# Fitting a minibinder around an exposed proline

A proline sits at the end of a strand on our target, a putative Se/S carrier protein-like domain-containing protein from Desulfuromonadales. On one side of it runs a polar loop, and on the other lie hydrophobic side chains from the strands and a helix.

The target sequence, possibly a single domain of the protein: MIREQDYVALFHSIHKVLAAEKILKEQSVDFLLIPAPSELSSACGLAIRFAPELALEIGSILSDADLTPAELFVRDGAGFRKL

The starting design, a 94-residue minibinder: SEEEAIELLEEEVARIVDKMVELYEEAVERLEEEGQGAKPGLLKELTDEFDGLMDEFEELYEENPLVPRDVFLKYKSELKNVVKAFLREFRNAQ

Folding the sequences together gives this model.
Amino acid sequence: MIREQDYVALFHSIHKVLAAEKILKEQSVDFLLIPAPSELSSACGLAIRFAPELALEIGSILSDADLTPAELFVRDGAGFRKL
Amino acid sequence: SEEEAIELLEEEVARIVDKMVELYEEAVERLEEEGQGAKPGLLKELTDEFDGLMDEFEELYEENPLVPRDVFLKYKSELKNVVKAFLREFRNAQ
Repeated sequence: MIREQDYVALFHSIHKVLAAEKILKEQSVDFLLIPAPSELSSACGLAIRFAPELALEIGSILSDADLTPAELFVRDGAGFRKL
Repeated sequence: SEEEAIELLEEEVARIVDKMVELYEEAVERLEEEGQGAKPGLLKELTDEFDGLMDEFEELYEENPLVPRDVFLKYKSELKNVVKAFLREFRNAQ
């Protein structure tokens, strides 16, 4: 599912991840809504994946909407590294 | 190739998640319109729709034998967790 170096953002509630999805769609930013990787603990079961070159733009959009992710990871080889 | 088969499976997982979101949001909208008395029926409909999507995912794997079994089982488990999360959220909707 997740390409090398992609970012994976976790949220603590379905309400927040769906709100984030709507705002990112509205801003026409490239991202995917995916199941949270089983390696990562997530209460809501969903995560947002995006390319590293979009991280500043997506981070700014989400921060402005008060939807800063609860946790942010980057794909690093076979695993994930928390940012 | 195995890599191509995995990529196709991953595209389908994303499509299934998108469909689950659509079904969930439609169920929530109907709950808001019809009131809390409709919740048991709407929950059953949503559960049945999610089961159909899981069956669809199983059929995709049967049609794509180049996907390693452990990769399929990992995504199946992750999709089941999404289903559980949506049903819990719907059950608790006010």

All structures here are modeled, so every effect on binding is a prediction, not a measurement.

The binder presents helices 1 and 3 to the site. Its Val13, Val17, Leu79 and Val82 gather around that proline, target Pro35, while its Phe86 rests on target Ile14 and Leu46. Binder Glu10 hydrogen-bonds to target Met1, and binder Glu78 to target Ser38.

Replacements always refer to the binder. Each variant is built from and compared with the reference, the best design so far, which begins as the starting design.

## 1. What do Glu10Pro, Glu25Asp and Lys74Arg do?

Result: The predicted effect is strongly negative.

Pro10 still touches target Met1 but cannot make the glutamate's hydrogen bond to its backbone, and proline may also strain helix 1. The shorter Asp25 loses the salt bridge to target Lys22. Arg74 keeps its charge yet gives up target Glu39, only grazing Ser38. These polar links vanish together, so their separate costs are unknown.

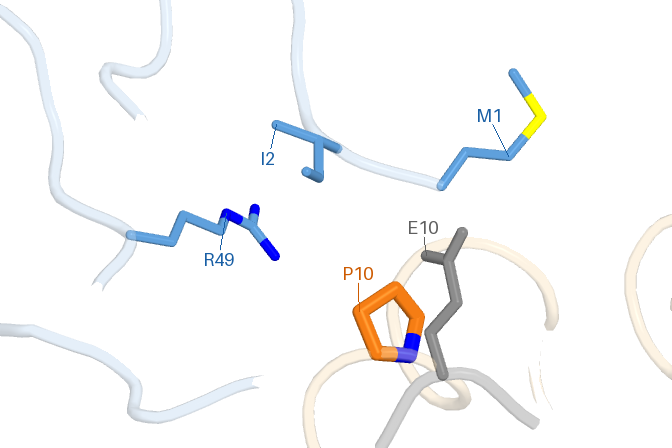
Glu10Pro near target Met1, Ile2 and Arg49, with the old side chain gray, the new one orange and target residues blue. Dashes in these pictures mark polar contacts in a single prediction; some don't hold up in repeat predictions, and the text doesn't count them.

## 2. How does the design take Ala14Lys, Glu78Ser and Val82Ile?

Result: Together they have a negative predicted effect.

Lys14 reaches target Leu32, and Ile82 adds target Gly45 to the valine's contacts with Pro35 and Leu46. Ser78, however, only brushes target Pro35 and Ala36, and the hydrogen bonds to Ser38 disappear, as does binder Glu25's salt bridge. The extra packing may not repay those polar losses.

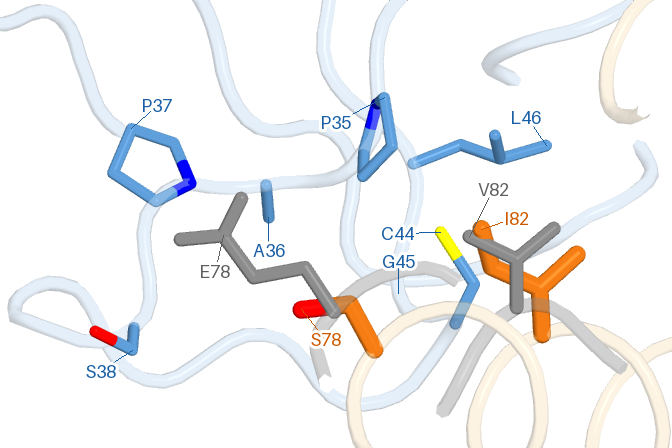
Glu78Ser and Val82Ile beside target Pro35 to Ser38 and Cys44 to Leu46.

## 3. What happens with Lys74Val and Val82Phe?

Result: This pair's predicted effect is sharply negative.

The model cannot place the binder reliably, leaving no new contacts to read. Valine cannot form Lys74's salt bridge to target Glu39, and a phenyl ring may be too bulky for Val82's place against target Pro35 and Leu46.

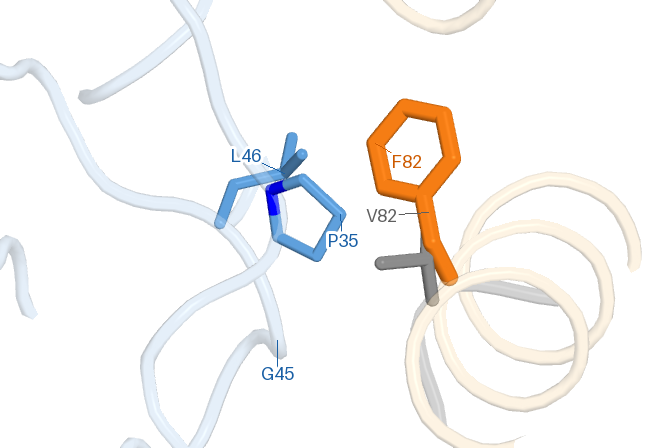
Val82Phe with target Pro35, Gly45 and Leu46.

## 4. Where do Glu10Ser and Glu89Thr lead?

Result: They lead to a large negative predicted effect.

Ser10 loses the hydrogen bond to target Met1 and hardly reaches that residue, while Thr89 keeps the contact with target Ile14. Farther off, binder Glu78 loses its packing and side-chain hydrogen bond with target Ser38, suggesting a small shift of the whole binder.

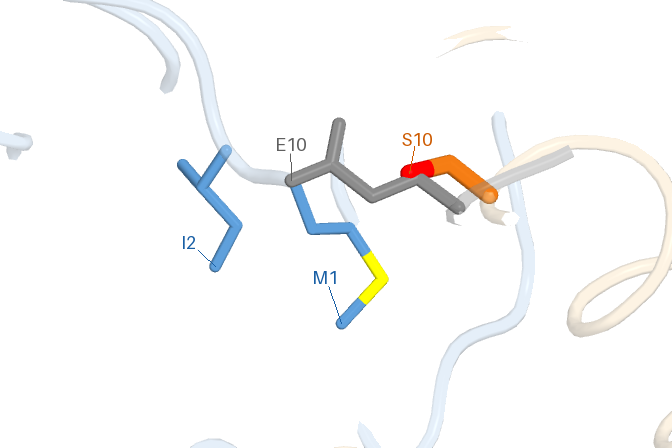
Glu10Ser next to target Met1 and Ile2.

## 5. What comes of Glu10Pro, Glu78Gln and Phe86Trp?

Result: On balance, the predicted effect is negative.

Trp86 keeps target Ile14 and Leu46, adds Leu18 and hydrogen-bonds to the Cys44 backbone. Gln78 removes a like-charge pairing with target Glu39 and keeps the bond to the Ser38 backbone, but loses the one to its side chain, along with packing on Pro35 and Ser38. Pro10 again drops the bond to target Met1. Any benefit from tryptophan is hidden among these changes.

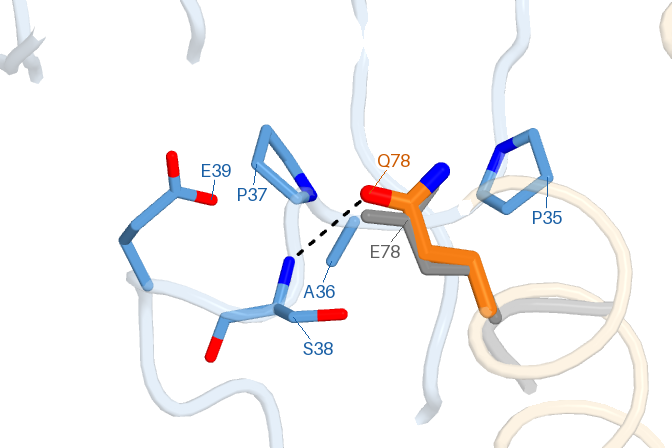
Glu78Gln along the target stretch from Pro35 to Glu39.

## 6. How do Glu25Thr and Lys74Ala fare?

Result: Their predicted effect is negative.

Glu25 pairs with target Lys22 in the reference, and Lys74 with target Glu39. Neither short, uncharged substitute holds a lasting contact. The rest of the interface stays put, which suggests that at least one of these salt bridges contributes.

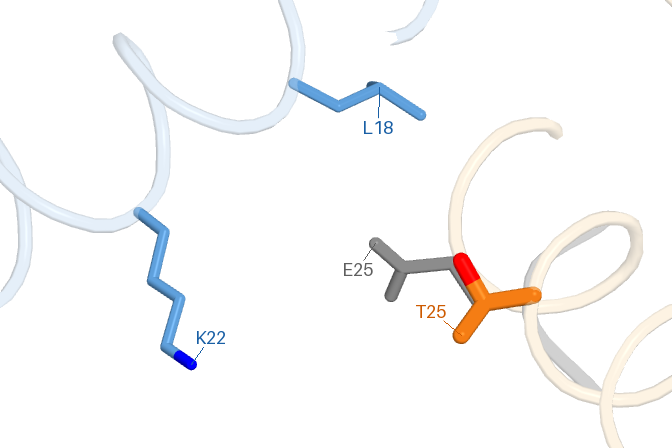
Glu25Thr with target Leu18 and Lys22.

## 7. What follows from Val21Lys, Tyr75Phe and Glu78Trp?

Result: A heavily negative effect is predicted.

No dependable binding arrangement emerges. Lys21 puts a charge where valine meets target Leu18, Phe75 lacks the hydroxyl that bonds to the target Met1 backbone, and Trp78 swaps the carboxylate at target Ser38 for a large ring. Any of these could be responsible.

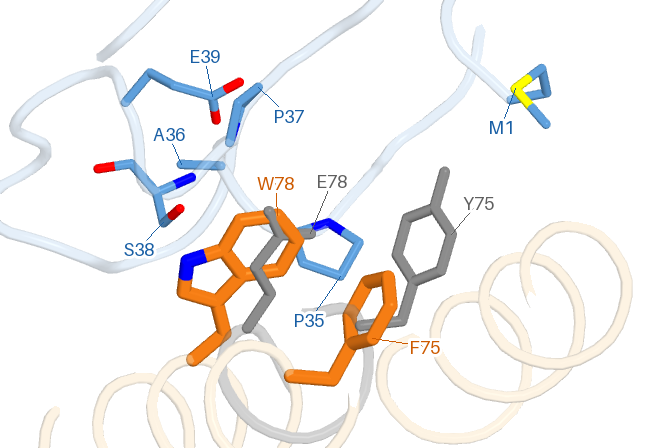
Glu78Trp and Tyr75Phe with target Met1 and Pro35 to Glu39.

## 8. What do Val21Thr and Val67Ile bring?

Result: The predicted effect is positive, and this variant becomes the reference.

Threonine has nearly valine's shape, with a hydroxyl in place of one methyl. Thr21 keeps target Leu18 and also meets Leu33, while binder Glu78 slips off target Pro35. Position 67 lies in a loop with no stable target contact before or after, so any influence is probably indirect. Neither replacement is tested alone, and both carry forward.

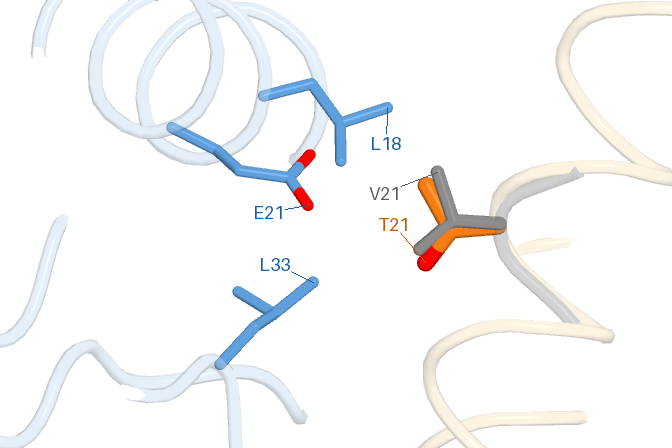
Val21Thr among target Leu18, Glu21 and Leu33.

## 9. How does the new reference respond to Ala14Gly, Lys74Glu and Leu79Tyr?

Result: Here the predicted effect is strongly negative.

Glu74 gains a hydrogen bond to target Ser38 but turns the salt bridge with Glu39 into a meeting of like charges. Tyr79 only skims target Pro35, where leucine packs well. Gly14, like alanine, scarcely touches the target and may loosen helix 1. A regained bond from binder Tyr75 to the target Met1 backbone does not rescue the variant.

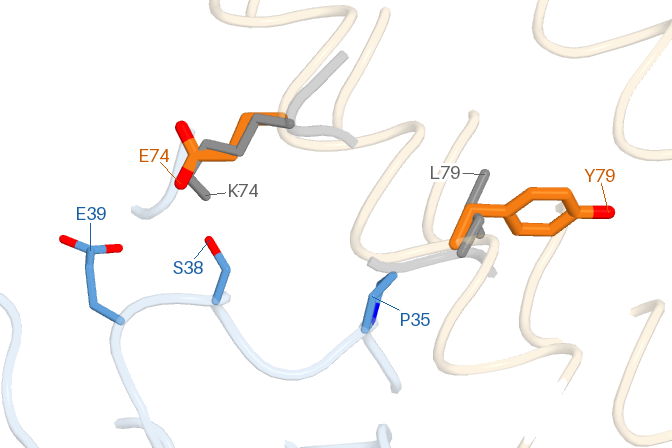
Lys74Glu and Leu79Tyr near target Pro35, Ser38 and Glu39.

## 10. What changes with Glu10Asp, Tyr24Leu and Val82Leu?

Result: The combination has a large negative predicted effect.

Asp10 preserves the hydrogen bond to target Met1, although binder Val13 and Tyr75 lose touch with that residue. Tyr24 covers target Ile14 and Leu18, whereas Leu24 only grazes Ile14. Leu82 stays on target Leu46 and Gly45 but leaves Pro35, and binder Glu78 loses its bond to the target Ser38 side chain. Similar chemistry, it seems, does not guarantee a similar fit.

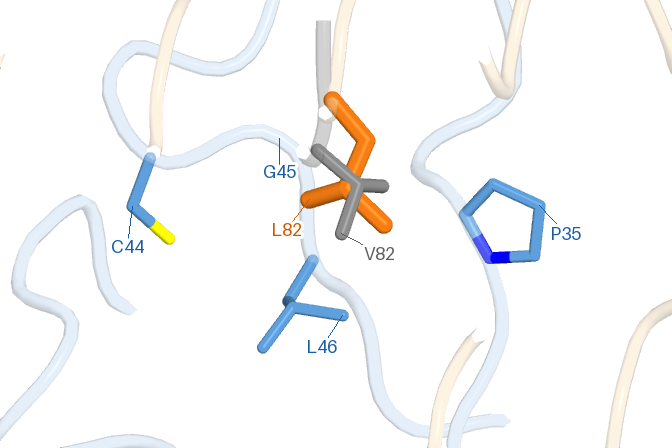
Val82Leu beside target Pro35, Cys44, Gly45 and Leu46.

## 11. What is the effect of Glu10Gln, Glu78Lys and Val82Thr?

Result: It is predicted to be severely negative.

The binder's position becomes too uncertain to interpret. Lys78 might seem a natural partner for target Glu39, but it cannot accept hydrogen bonds from Ser38 as glutamate can. Thr82 brings a hydroxyl to the greasy surface of target Pro35 and Leu46, and Gln10 removes the charge beside target Met1.

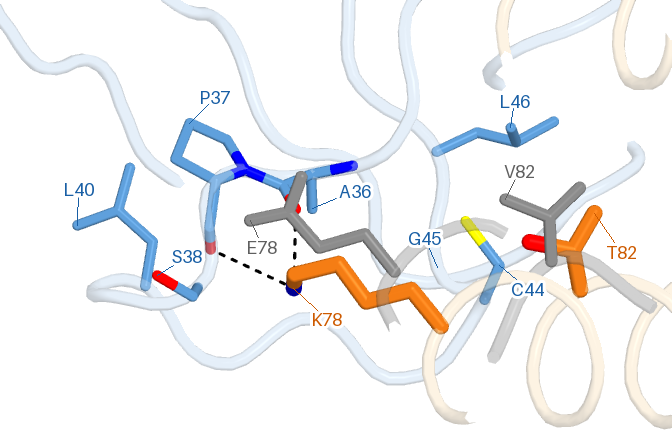
Glu78Lys and Val82Thr with target Ala36, Pro37, Ser38 and Cys44 to Leu46.

## 12. Where do Phe86Leu and Glu89Met take the design?

Result: The predicted effect is deeply negative.

Leu86 keeps target Ile14 but no longer reaches Leu46. Met89 also stays on target Ile14 and adds His15. Elsewhere, binder Val13 and Tyr75 leave target Met1, and binder Ala85 leaves target Ile14. Packing thins at both ends of the interface, which may matter more than either local change.

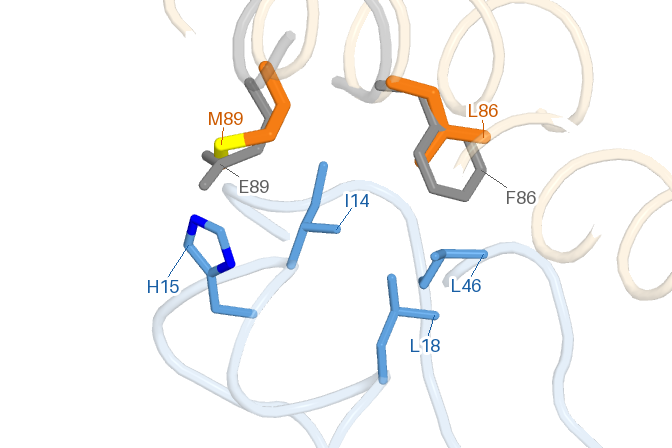
Phe86Leu and Glu89Met facing target Ile14, His15, Leu18 and Leu46.

## 13. How do Asn81Leu and Glu89Lys play out?

Result: They produce a strongly negative predicted effect.

Modeling yields no trustworthy complex. Asn81 has no regular target partner, and Glu89 lies against target Ile14 near the start of a helix. Such helix ends tend to favor negative charge, so lysine may be unwelcome, though the contacts do not establish this.

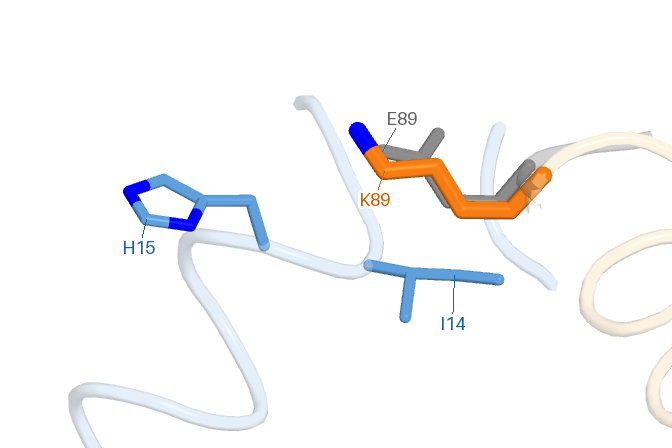
Glu89Lys near target Ile14 and His15.

## 14. What do Lys74Asn and Phe86Pro amount to?

Result: Again, a large negative effect is predicted.

The model finds no convincing placement. Asn74 lacks the charge to pair with target Glu39. Pro86 removes the ring covering target Ile14 and Leu46, and probably distorts helix 3 because proline has no backbone NH to donate.

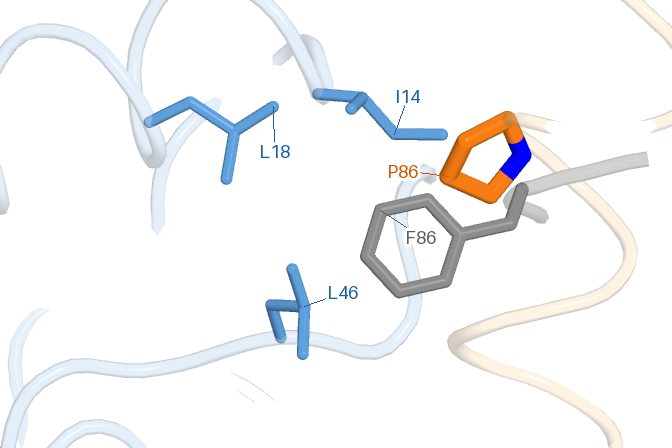
Phe86Pro with target Ile14, Leu18 and Leu46.

## 15. What about Ala14Gln and Ala93Leu?

Result: For this pair, the predicted effect is sharply negative.

The binder has no well-defined position on the target. In the reference, Ala14 only brushes target Met1 and Leu32, and Ala93 sits in the tail without a steady partner. A polar amide may suit that hydrophobic patch poorly, but these sparse contacts do not explain so large a drop.

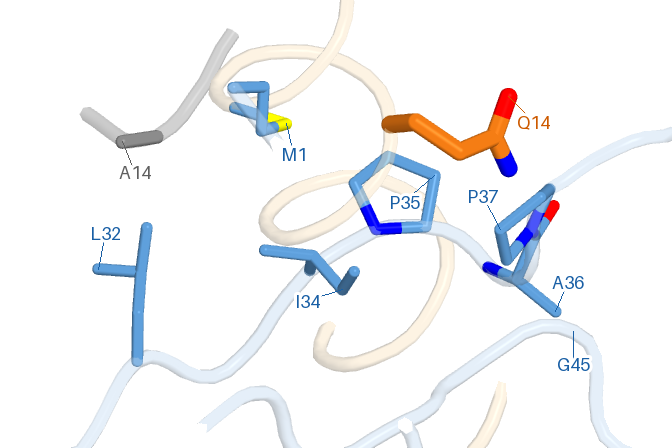
Ala14Gln, with the variant laid onto the reference's pose, near target Met1, Leu32 and Ile34 to Pro37.

## 16. What results from Val17Thr, Phe86Met and Glu89Tyr?

Result: The trio's predicted effect is strongly negative.

Thr17 keeps target Leu33 and Pro35 and adds Ile34, but may bury its hydroxyl without a partner. Met86 holds target Ile14 and loses Leu46, while Tyr89 extends from target Ile14 to Cys44. As in variant 12, binder Val13 and Tyr75 come away from target Met1, and binder Ala85 from target Ile14.

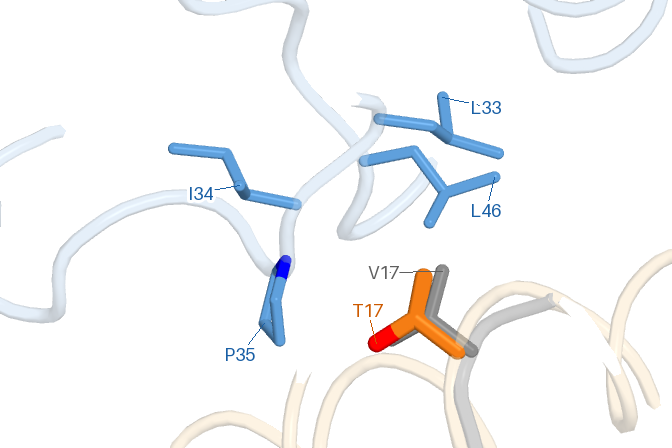
Val17Thr against target Leu33, Ile34, Pro35 and Leu46.

## 17. What do Ala14Leu, Phe50Leu and Phe86Met do?

Result: This variant has a positive predicted effect and becomes the reference.

Leu14 packs against target Met1 and Leu32, which alanine only skims, so a larger nonpolar side chain plausibly fills a gap. Position 50, in helix 2, stays out of steady contact with the target. Binder Glu25, Val82 and Glu89 gain contacts with target Leu18, Gly45 and Ser13, respectively.

Met86 again keeps target Ile14 and loses Leu46, so that loss alone cannot explain variants 12 and 16. All three replacements carry forward, with no way to divide the credit.

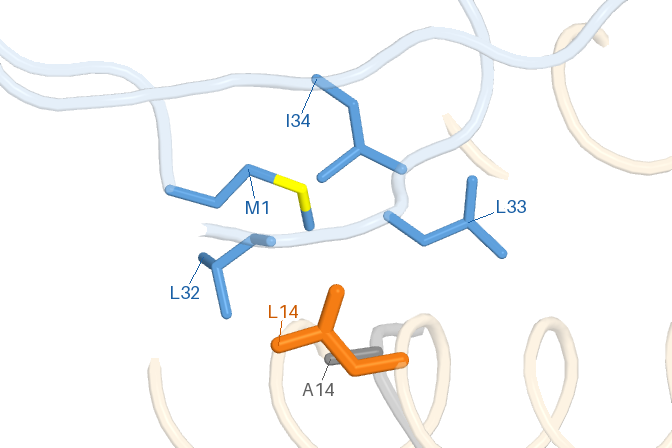
Ala14Leu beside target Met1, Leu32, Leu33 and Ile34.

## The best design

Variant 17 is the best overall, carrying Ala14Leu, Val21Thr, Phe50Leu, Val67Ile and Phe86Met. Its predicted effect relative to the start is strongly positive, and its interface is modeled with confidence.

The final sequence: SEEEAIELLEEEVLRIVDKMTELYEEAVERLEEEGQGAKPGLLKELTDELDGLMDEFEELYEENPLIPRDVFLKYKSELKNVVKAMLREFRNAQ

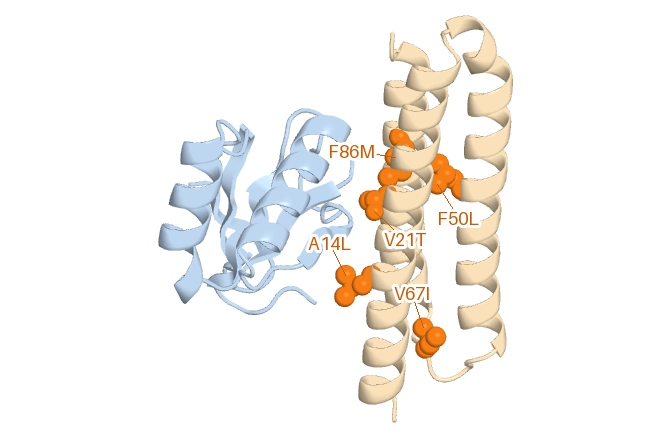
The final complex, with the target pale blue, the binder pale orange and side chains that differ from the start as orange spheres.

## What this target wants

Because replacements come in groups, these preferences are inferences. The predictions favor a compact hydrophobic center, with binder Val13, Val17, Leu79 and Val82 around target Pro35. Beside it, they favor binder Leu14 on target Met1 and Leu32, and binder Thr21 and the aromatic Tyr24 on target Leu18. Binder position 86 covers target Ile14 with a sizable nonpolar side chain, and methionine can serve in the right company.

At the rim, the predictions favor binder Glu10 bonding to the target Met1 backbone, binder Lys74 pairing with target Glu39, and binder Glu78 bonding to target Ser38. Binder Arg88 bonds to the target Ala43 backbone, and binder Glu89 to the backbone of target Ile14 and His15. Every variant that replaces Glu10, Lys74, Glu78 or Glu89 fares worse, whereas the final design manages without Glu25's salt bridge.

The predictions weigh against prolines within the binding helices, aromatic rings or hydroxyls in the center around target Pro35, and charge reversals at the rim. They favor extra packing when the existing hold on target Met1 and the Ser38 loop survives it.